Sequence replacements in a minibinder directed at a putative inner membrane protein

The target was a putative inner membrane protein from Pseudomonadota, possibly a single domain of it.

Target sequence: MTPRTTALAFLGHLAEGAPDRAAALLAPDAVMTFPGGATFRDLAELAAWSAPRYARIAKRIERAEESAGAVYVSGTLEGAWPDGTPFSGIRFIDRFEVADGLILRQEVWNDMAEHRP

Starting binder sequence: MSSFKSFFGEGLSREAIAEVLRSFLGYKPVEPKDPLVLFEERVGDLSVEVFFDDEGEPALEISDEDGNVYFEAQIRDLTEESLREAVESALAQR

Predicted structure:
């Protein structure tokens, strides 16, 4: 397994609605930081924070690269705002730190704020 | 909920893979034990697993409990027909 494979499997489990399997790839003290600096150690809290922000969301991954001990996964977001209005093409990048097959840190940036009315 | 298509745009969905596998005698859904495996199903004593390969591409592997690998391909290169043929061939080789 590689750091890239670990990060992709984590995102894949979340995309498939399997948060418990995604959590198995998190180190015990893993930290996840989302746009605006919102920080979570627990996928359930992250899901609660995310829920009012969109009705549905999916990552369209374009690149997954390892560099300087980190994994960078980038592409676009597509889905629907809470009122059902669709969106696509919103850029994102996730940076992962991985050690011993477990994610130590995830950092998320995206352009969603630029696309809100 | 077609998660594999969302990652790379093309290829068989999880639902399409499961539909093909259900057509075989001995089909059994399985909960994967390896957290790197996204999806696992059984056909008799064969395991069909989906995971991201070392290049970051979704891939499918057909193997048995002894670790013999009978088939391996990236999802984007599969059709329902080629998957069915791969399972039939693996069953015949056992």
């Amino acid at each position: 397994m590689t750091p890239r494979t670990t990060a992709l499997a984590f995102l894949g489990h979340l995309a498939e609605g399997a948060p418990d399997r995604a959590a198995a790839l998190l180190a015990p003290d893993a930290v996840m930081t989302f746009p605006g600096g919102a920080t979570f150690r627990d996928l359930a809290e992250l899901a609660a924070w995310s829920a009012p922000r969109y009705a549905r969301i999916a990552k369209r991954i374009e690149r997954a690269e390892e560099s300087a001990g980190a994994v960078y996964v980038s592409g676009t977001l597509e889905g629907a705002w809470p009122d059902g209005t669709p969106f696509s093409g919103i850029r994102f990048i996730d940076r992962f730190e991985v050690a011993d097959g477990l994610i130590l840190r995830q950092e998320v940036w995206n352009d969603m704020a630029e696309h809100r009315p | 909920m077609s998660s594999f298509k969302s990652f790379f745009g093309e290829g068989l969905s999880r639902e399409a893979i499961a539909e093909v596998l259900r057509s075989f005698l001995g089909y059994k859904p399985v909960e994967p034990k390896d957290p790197l495996v996204l999806f696992e199903e059984r056909v008799g004593d064969l395991s069909v697993e989906v995971f991201f390969d070392d290049e970051g591409e979704p891939a499918l592997e057909i193997s048995d409990e002894d670790g013999n690998v009978y088939f391996e391909a990236q999802i984007r290169d599969l059709t329902e027909e080629s998957l069915r043929e791969a399972v039939e061939s693996a069953l015949a080789q056992r």

All structures and binding outcomes described here were computed, and none was measured experimentally.

The first mutant, F7M, was classified as affinity-enhancing by prediction. In the binder's first helix, F7 had rested against target L11, G12, A15 and I61. Methionine kept these contacts except that with A15 and added a backbone-to-backbone hydrogen bond with I61. Its flexible, nonpolar side chain may have filled this hydrophobic patch while letting the main chain approach the target strand. This mutant became the working design.

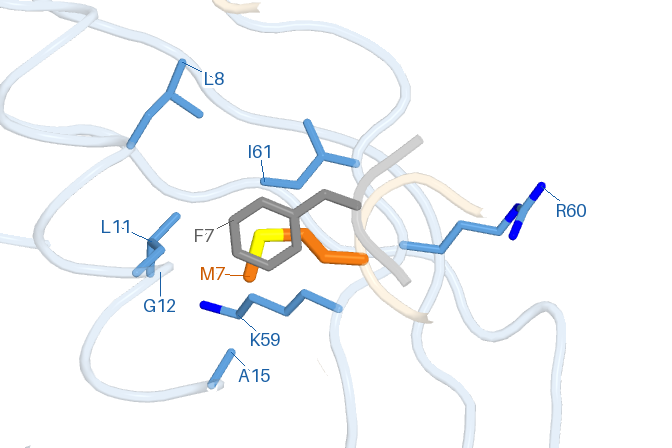
F7M is shown with target L8, L11, G12, A15, K59, R60 and I61, with the old side chain in gray, the new one in orange and target residues in blue. These views use one predicted model apiece and draw its polar contacts as dashes; the description keeps to bonds found in a majority of the models.

The binder bearing S3R+F4K was predicted to underperform the working design by a wide margin. Binder S3 had hydrogen-bonded to the backbone of target A15, and the F4 backbone to target E16. Neither new residue held a stable contact, and M7 lost its bond to I61. Two long, charged side chains apparently unsettled the first helix, despite the acidic E16 nearby. The pair was discarded.

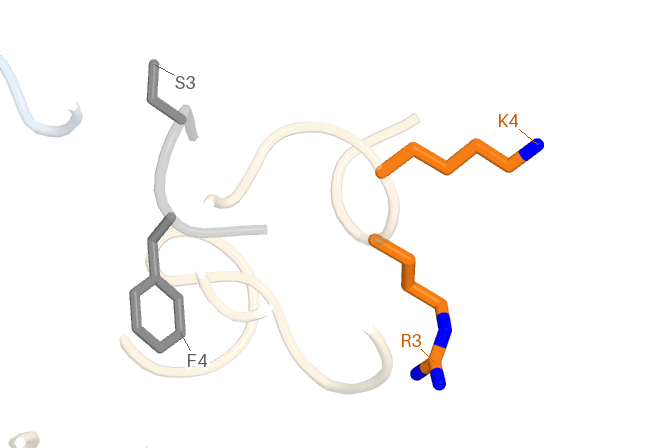
S3R+F4K is shown with the old binder superposed on the new pose and no target residue near enough to draw.

For P35L+L36M, predicted binding went up. In this binder loop, L35 preserved the backbone hydrogen bond to target H13 and extended proline's contact with L25 to R21 and A24. M36 reached target T6, A9 and L25, as well as the M1 that leucine had touched. The broader nonpolar coverage probably outweighed the loss of contact between binder L38 and H13, although neither replacement could be credited alone. Both were carried forward.

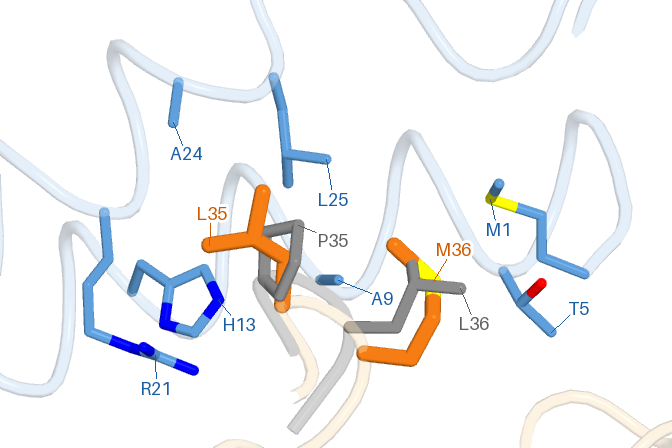
P35L+L36M is shown with target M1, T5, A9, H13, R21, A24 and L25.

With P32Y+F52V, the binder was expected to hold the target far more loosely. Binder P32 had lain against target R21 and hydrogen-bonded to it through the backbone, while F52, in the third strand, covered target L8. The mutant could not be placed reliably on the target. Loss of proline's rigidity or of the aromatic ring's reach could have been responsible, and neither replacement was kept.

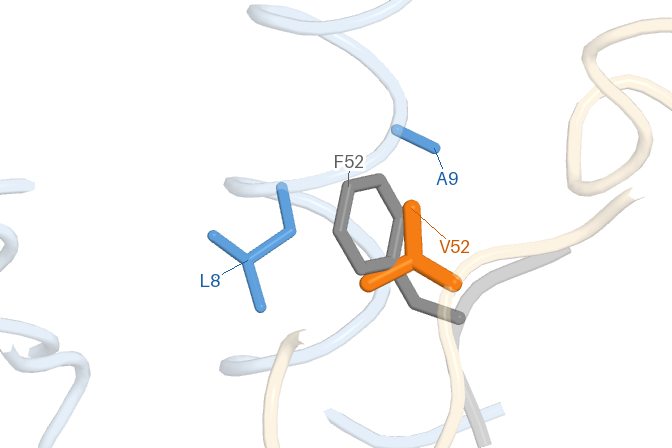
F52V is shown with target L8 and A9.

The S6D+L35S mutant was classified as affinity-neutral in the calculation. Binder S6 had hydrogen-bonded to target E78, whereas D6 only grazed A58, K59 and R60. S35 retained the H13 bond and the L25 contact but no longer reached R21 or A24. Binder M36 shifted from target L25 to T5, and binder S2 and S3 lost their hydrogen bonds to E16 and A15. These losses did not explain the unchanged outcome, and the working design was retained.

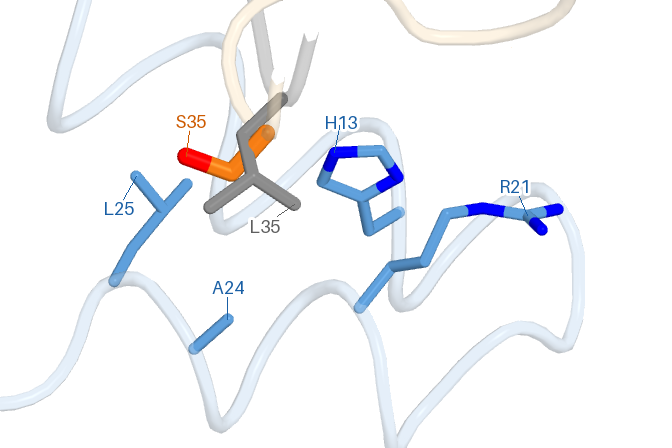
L35S is shown with target H13, R21, A24 and L25.

The binder carrying E31D+P32I+L35I fell far short of the working design in predicted binding. All three original residues had engaged target R21, including a salt bridge from E31, and the mutant yielded no dependable binding pose. Aspartate shortens the acidic side chain, while isoleucine branches close to the backbone and may have distorted the loop at either position. The set was dropped with its individual effects unresolved.

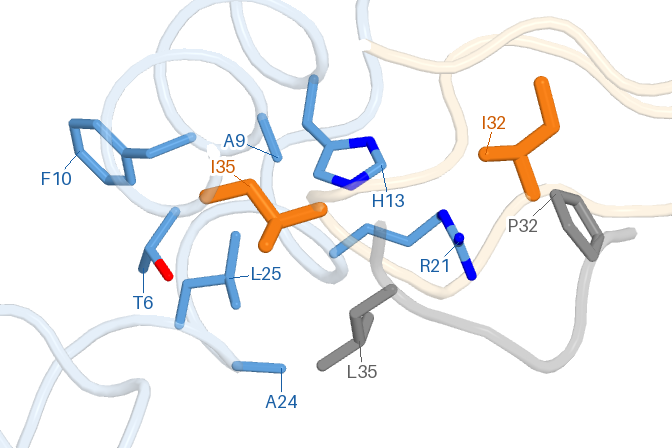
P32I+L35I is superposed on the earlier design's pose, with target T6, A9, F10, H13, R21, A24 and L25.

For D34N+L35T, computed binding went down sharply. Binder N34 kept the backbone hydrogen bond to target R21 but removed a negative charge near that arginine. T35 kept the H13 bond and lost contact with R21, A24 and L25. M36 again moved from target L25 to T5, and binder S2 lost its bond to E16. Because serine at 35 had been tolerated alongside S6D, a smaller side chain was not a sufficient explanation; threonine's branching or the lost charge may have contributed. Neither replacement was adopted.

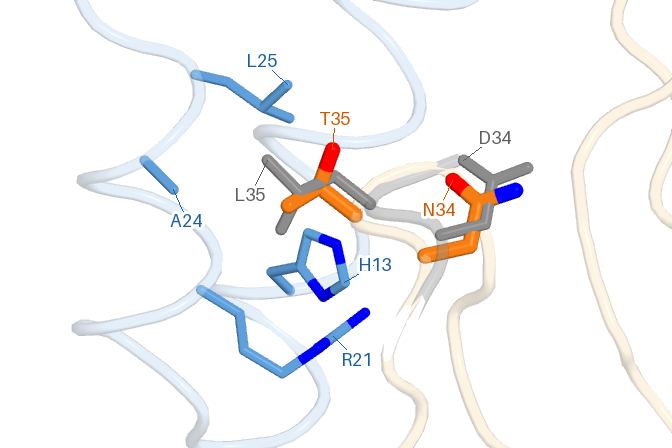
D34N+L35T is shown with target H13, R21, A24 and L25.

With R14D+E55D, the modelled association was much looser. R14, in the binder's second helix, had formed a salt bridge with target E16, whereas the loop residue E55 had only brushed target R4. No convincing complex was obtained. Placing an acid opposite E16 was the likelier cause, although it was not tested separately, and the pair was set aside.

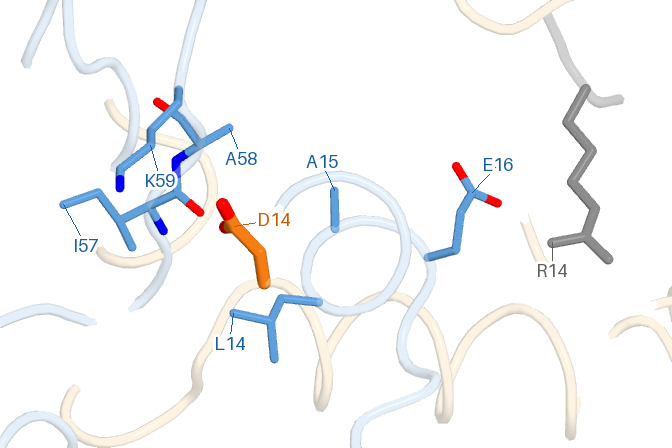
R14D is superposed on the earlier design's pose, with target L14, A15, E16, I57, A58 and K59.

The F4K+E31W mutant was predicted to be strongly affinity-reducing. Binder F4 had made a backbone hydrogen bond to target E16, and E31 a salt bridge to R21; the mutant's binding mode was uncertain. Tryptophan could not supply that charge pairing, and lysine at 4 had already appeared in a much weaker prediction, so either could have contributed. The working design was unchanged.

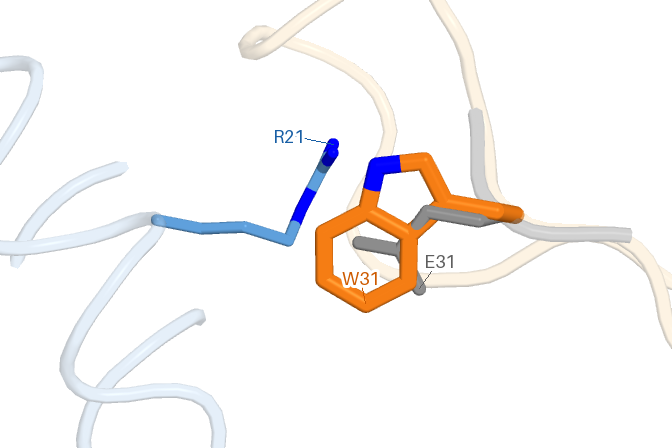
E31W is shown with target R21.

The binder bearing L35Q underperformed the working design in the prediction. Glutamine retained the backbone bond to target H13 and touched A24, but lost R21 and L25. Binder M36 exchanged target L25 for T5, while S2 switched its hydrogen bond from E16 to the A15 backbone, which S3 released. This single replacement suggested that leucine suited the nonpolar patch better than a long amide, although the serine mutant indicated that leucine was not indispensable. L35 was retained.

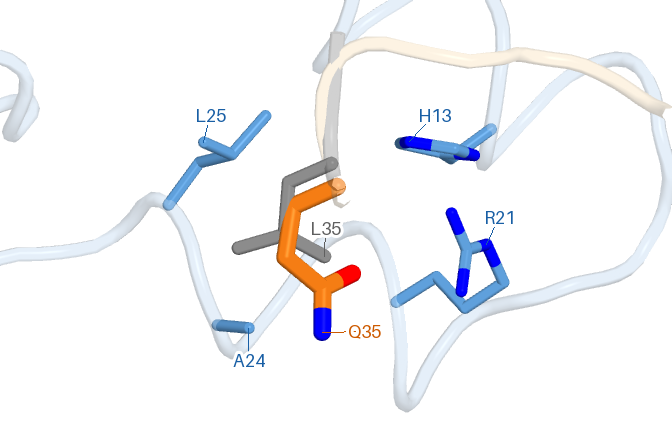
L35Q is shown with target H13, R21, A24 and L25.

For S3V+P32W+V37K, predicted binding dropped steeply. Binder S3 had hydrogen-bonded to the backbone of target A15, and the backbones of P32 and V37 to R21. The mutant had no well-defined placement. Valine lacks serine's hydroxyl, tryptophan could have crowded the loop, and lysine added positive charge near an arginine. These possibilities were not separated, and none of the replacements was kept.

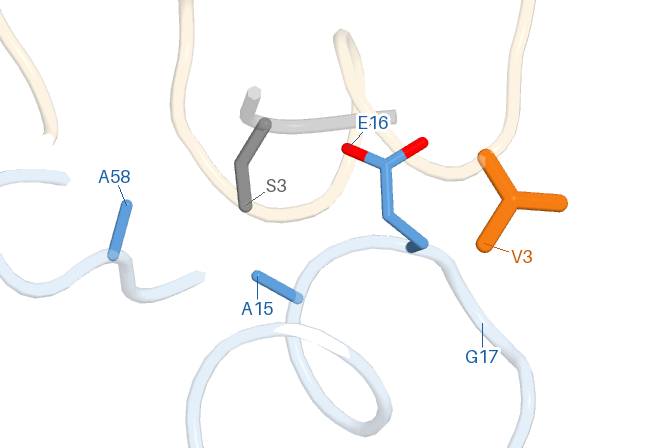
S3V is superposed on the earlier design's pose, with target A15, E16, G17 and A58.

With G9D, the binder was expected to bind far more weakly. G9, in the loop after the binder's first helix, had made only glancing contact with target R60, yet the mutant could not be positioned with confidence. An acid near arginine might have seemed favorable, and the contacts did not explain the result. The turn may have required a backbone conformation that favors glycine, which was retained.

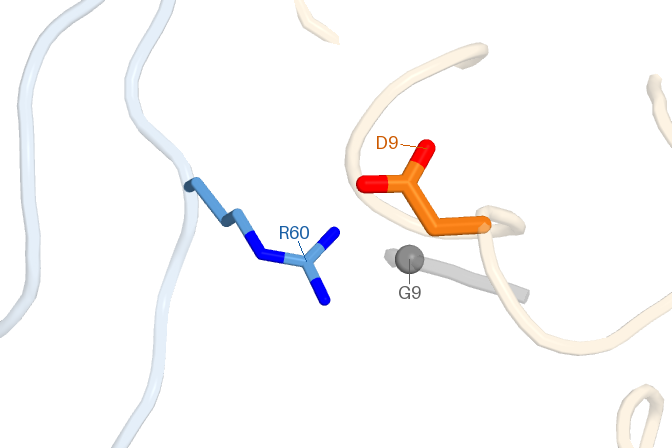
G9D is superposed on the earlier design's pose, with target R60.

The F4L+L25E mutant was classified by computation as affinity-enhancing. Binder L4 only skimmed target E16, giving up the backbone bond made by F4, and binder position 25 had no persistent target contact before or after. Binder S3 now lay against E16 and hydrogen-bonded to it through both backbone and side chain. The S2 bond to E16, the S3 bond to A15 and the E31 salt bridge to R21 were lost. A smaller hydrophobic residue may have let the first helix reseat, but its effect was not isolated. This mutant became the working design.

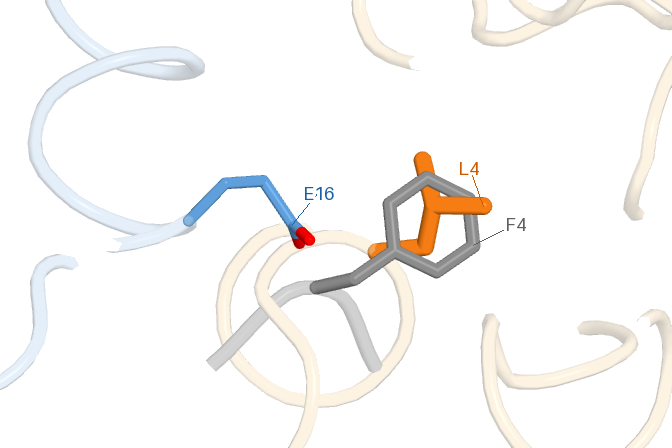
F4L is shown with target E16.

The binder bearing K5D+E19R+E57K was predicted to outperform the working design. Binder K5, in the first helix, had been marginally in touch with target R60, but D5 made no lasting contact. Neither did position 19, in the second helix, or 57, in the fourth strand, before or after replacement. Elsewhere, binder L4 gained contact with target A15, S6 formed a hydrogen bond to E78, and the M7 backbone bonded to that of K59, while S3 released E16. The benefit was presumably indirect, perhaps through a charge distribution that repositioned the first helix. All three replacements were carried forward.

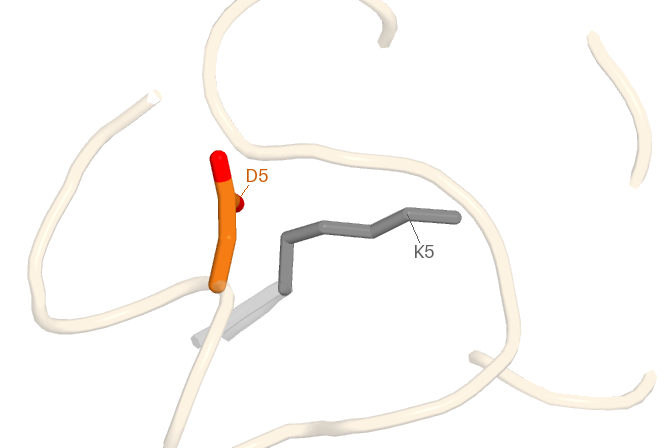
K5D is shown, with no target residue near enough to draw.

For L38D+D54A, computed binding was far lower. L38, in the binder's second strand, had covered target A9 and G12, and the backbone of D54 had hydrogen-bonded to target R4. No trustworthy pose emerged. Burying a carboxylate against those small, uncharged residues was probably costly, although removing the acid near R4 may also have mattered. The pair was not retained.

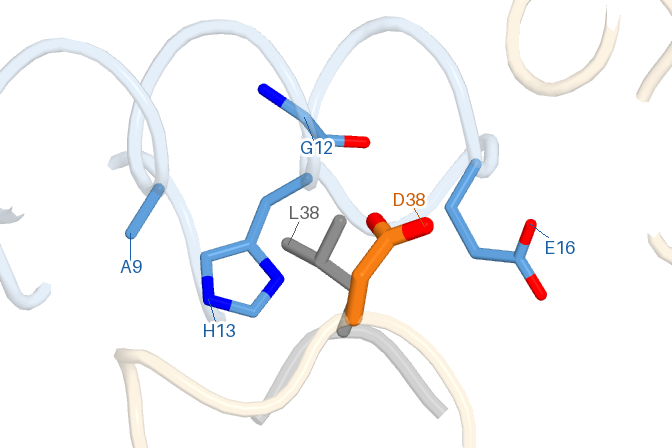
L38D is superposed on the earlier design's pose, with target A9, G12, H13 and E16.

With S6G, the binder was predicted to hold the target more loosely. Binder S6 had touched and hydrogen-bonded to target E78, whereas glycine made only faint contact with K59, R60 and E78. Since the earlier S6D+L35S mutant had lost the same bond without an overall penalty, glycine's tendency to destabilize helices may have contributed as well. Serine was kept.

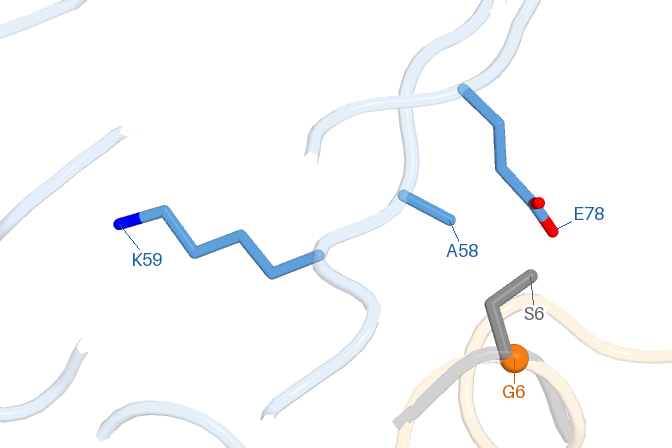
S6G is shown with target A58, K59 and E78.

The best design overall combined F4L, K5D, F7M, E19R, L25E, P35L, L36M and E57K. Its predicted binding was far better than that of the starting binder, and its interface was modelled with confidence.

Final binder sequence: MSSLDSMFGEGLSREAIARVLRSFEGYKPVEPKDLMVLFEERVGDLSVEVFFDDEGKPALEISDEDGNVYFEAQIRDLTEESLREAVESALAQR

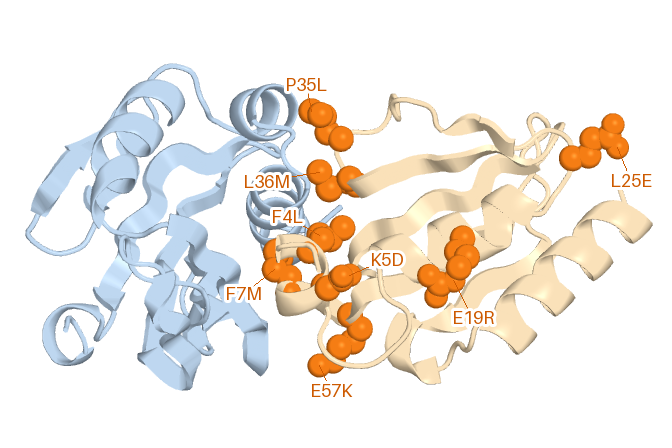
The final complex is shown with the target in pale blue, the binder in pale orange and side chains that differ from the start as orange spheres.

Taken together, the predictions favored nonpolar coverage of the target's helical face. Binder L4 and M7 served the patch formed by target L11, G12, A15 and I61, while L35 and M36 covered the region around M1, A9, A24 and L25. L38 over A9 and G12 and F52 over L8 completed this surface. The favored polar contacts were binder R14 with target E16 and S6 with E78, together with backbone bonds from binder position 7 to K59, 35 to H13, 54 to R4, and 32, 34 and 37 to R21.

The predictions disfavored aspartate at binder position 9, glycine at 6 and glutamine at 35, each tested alone. On the less direct evidence of combined replacements, they also argued against lysine at 4, acids at 14 or 38, branching near the backbone at 35, and exchanging P32 for a bulkier residue.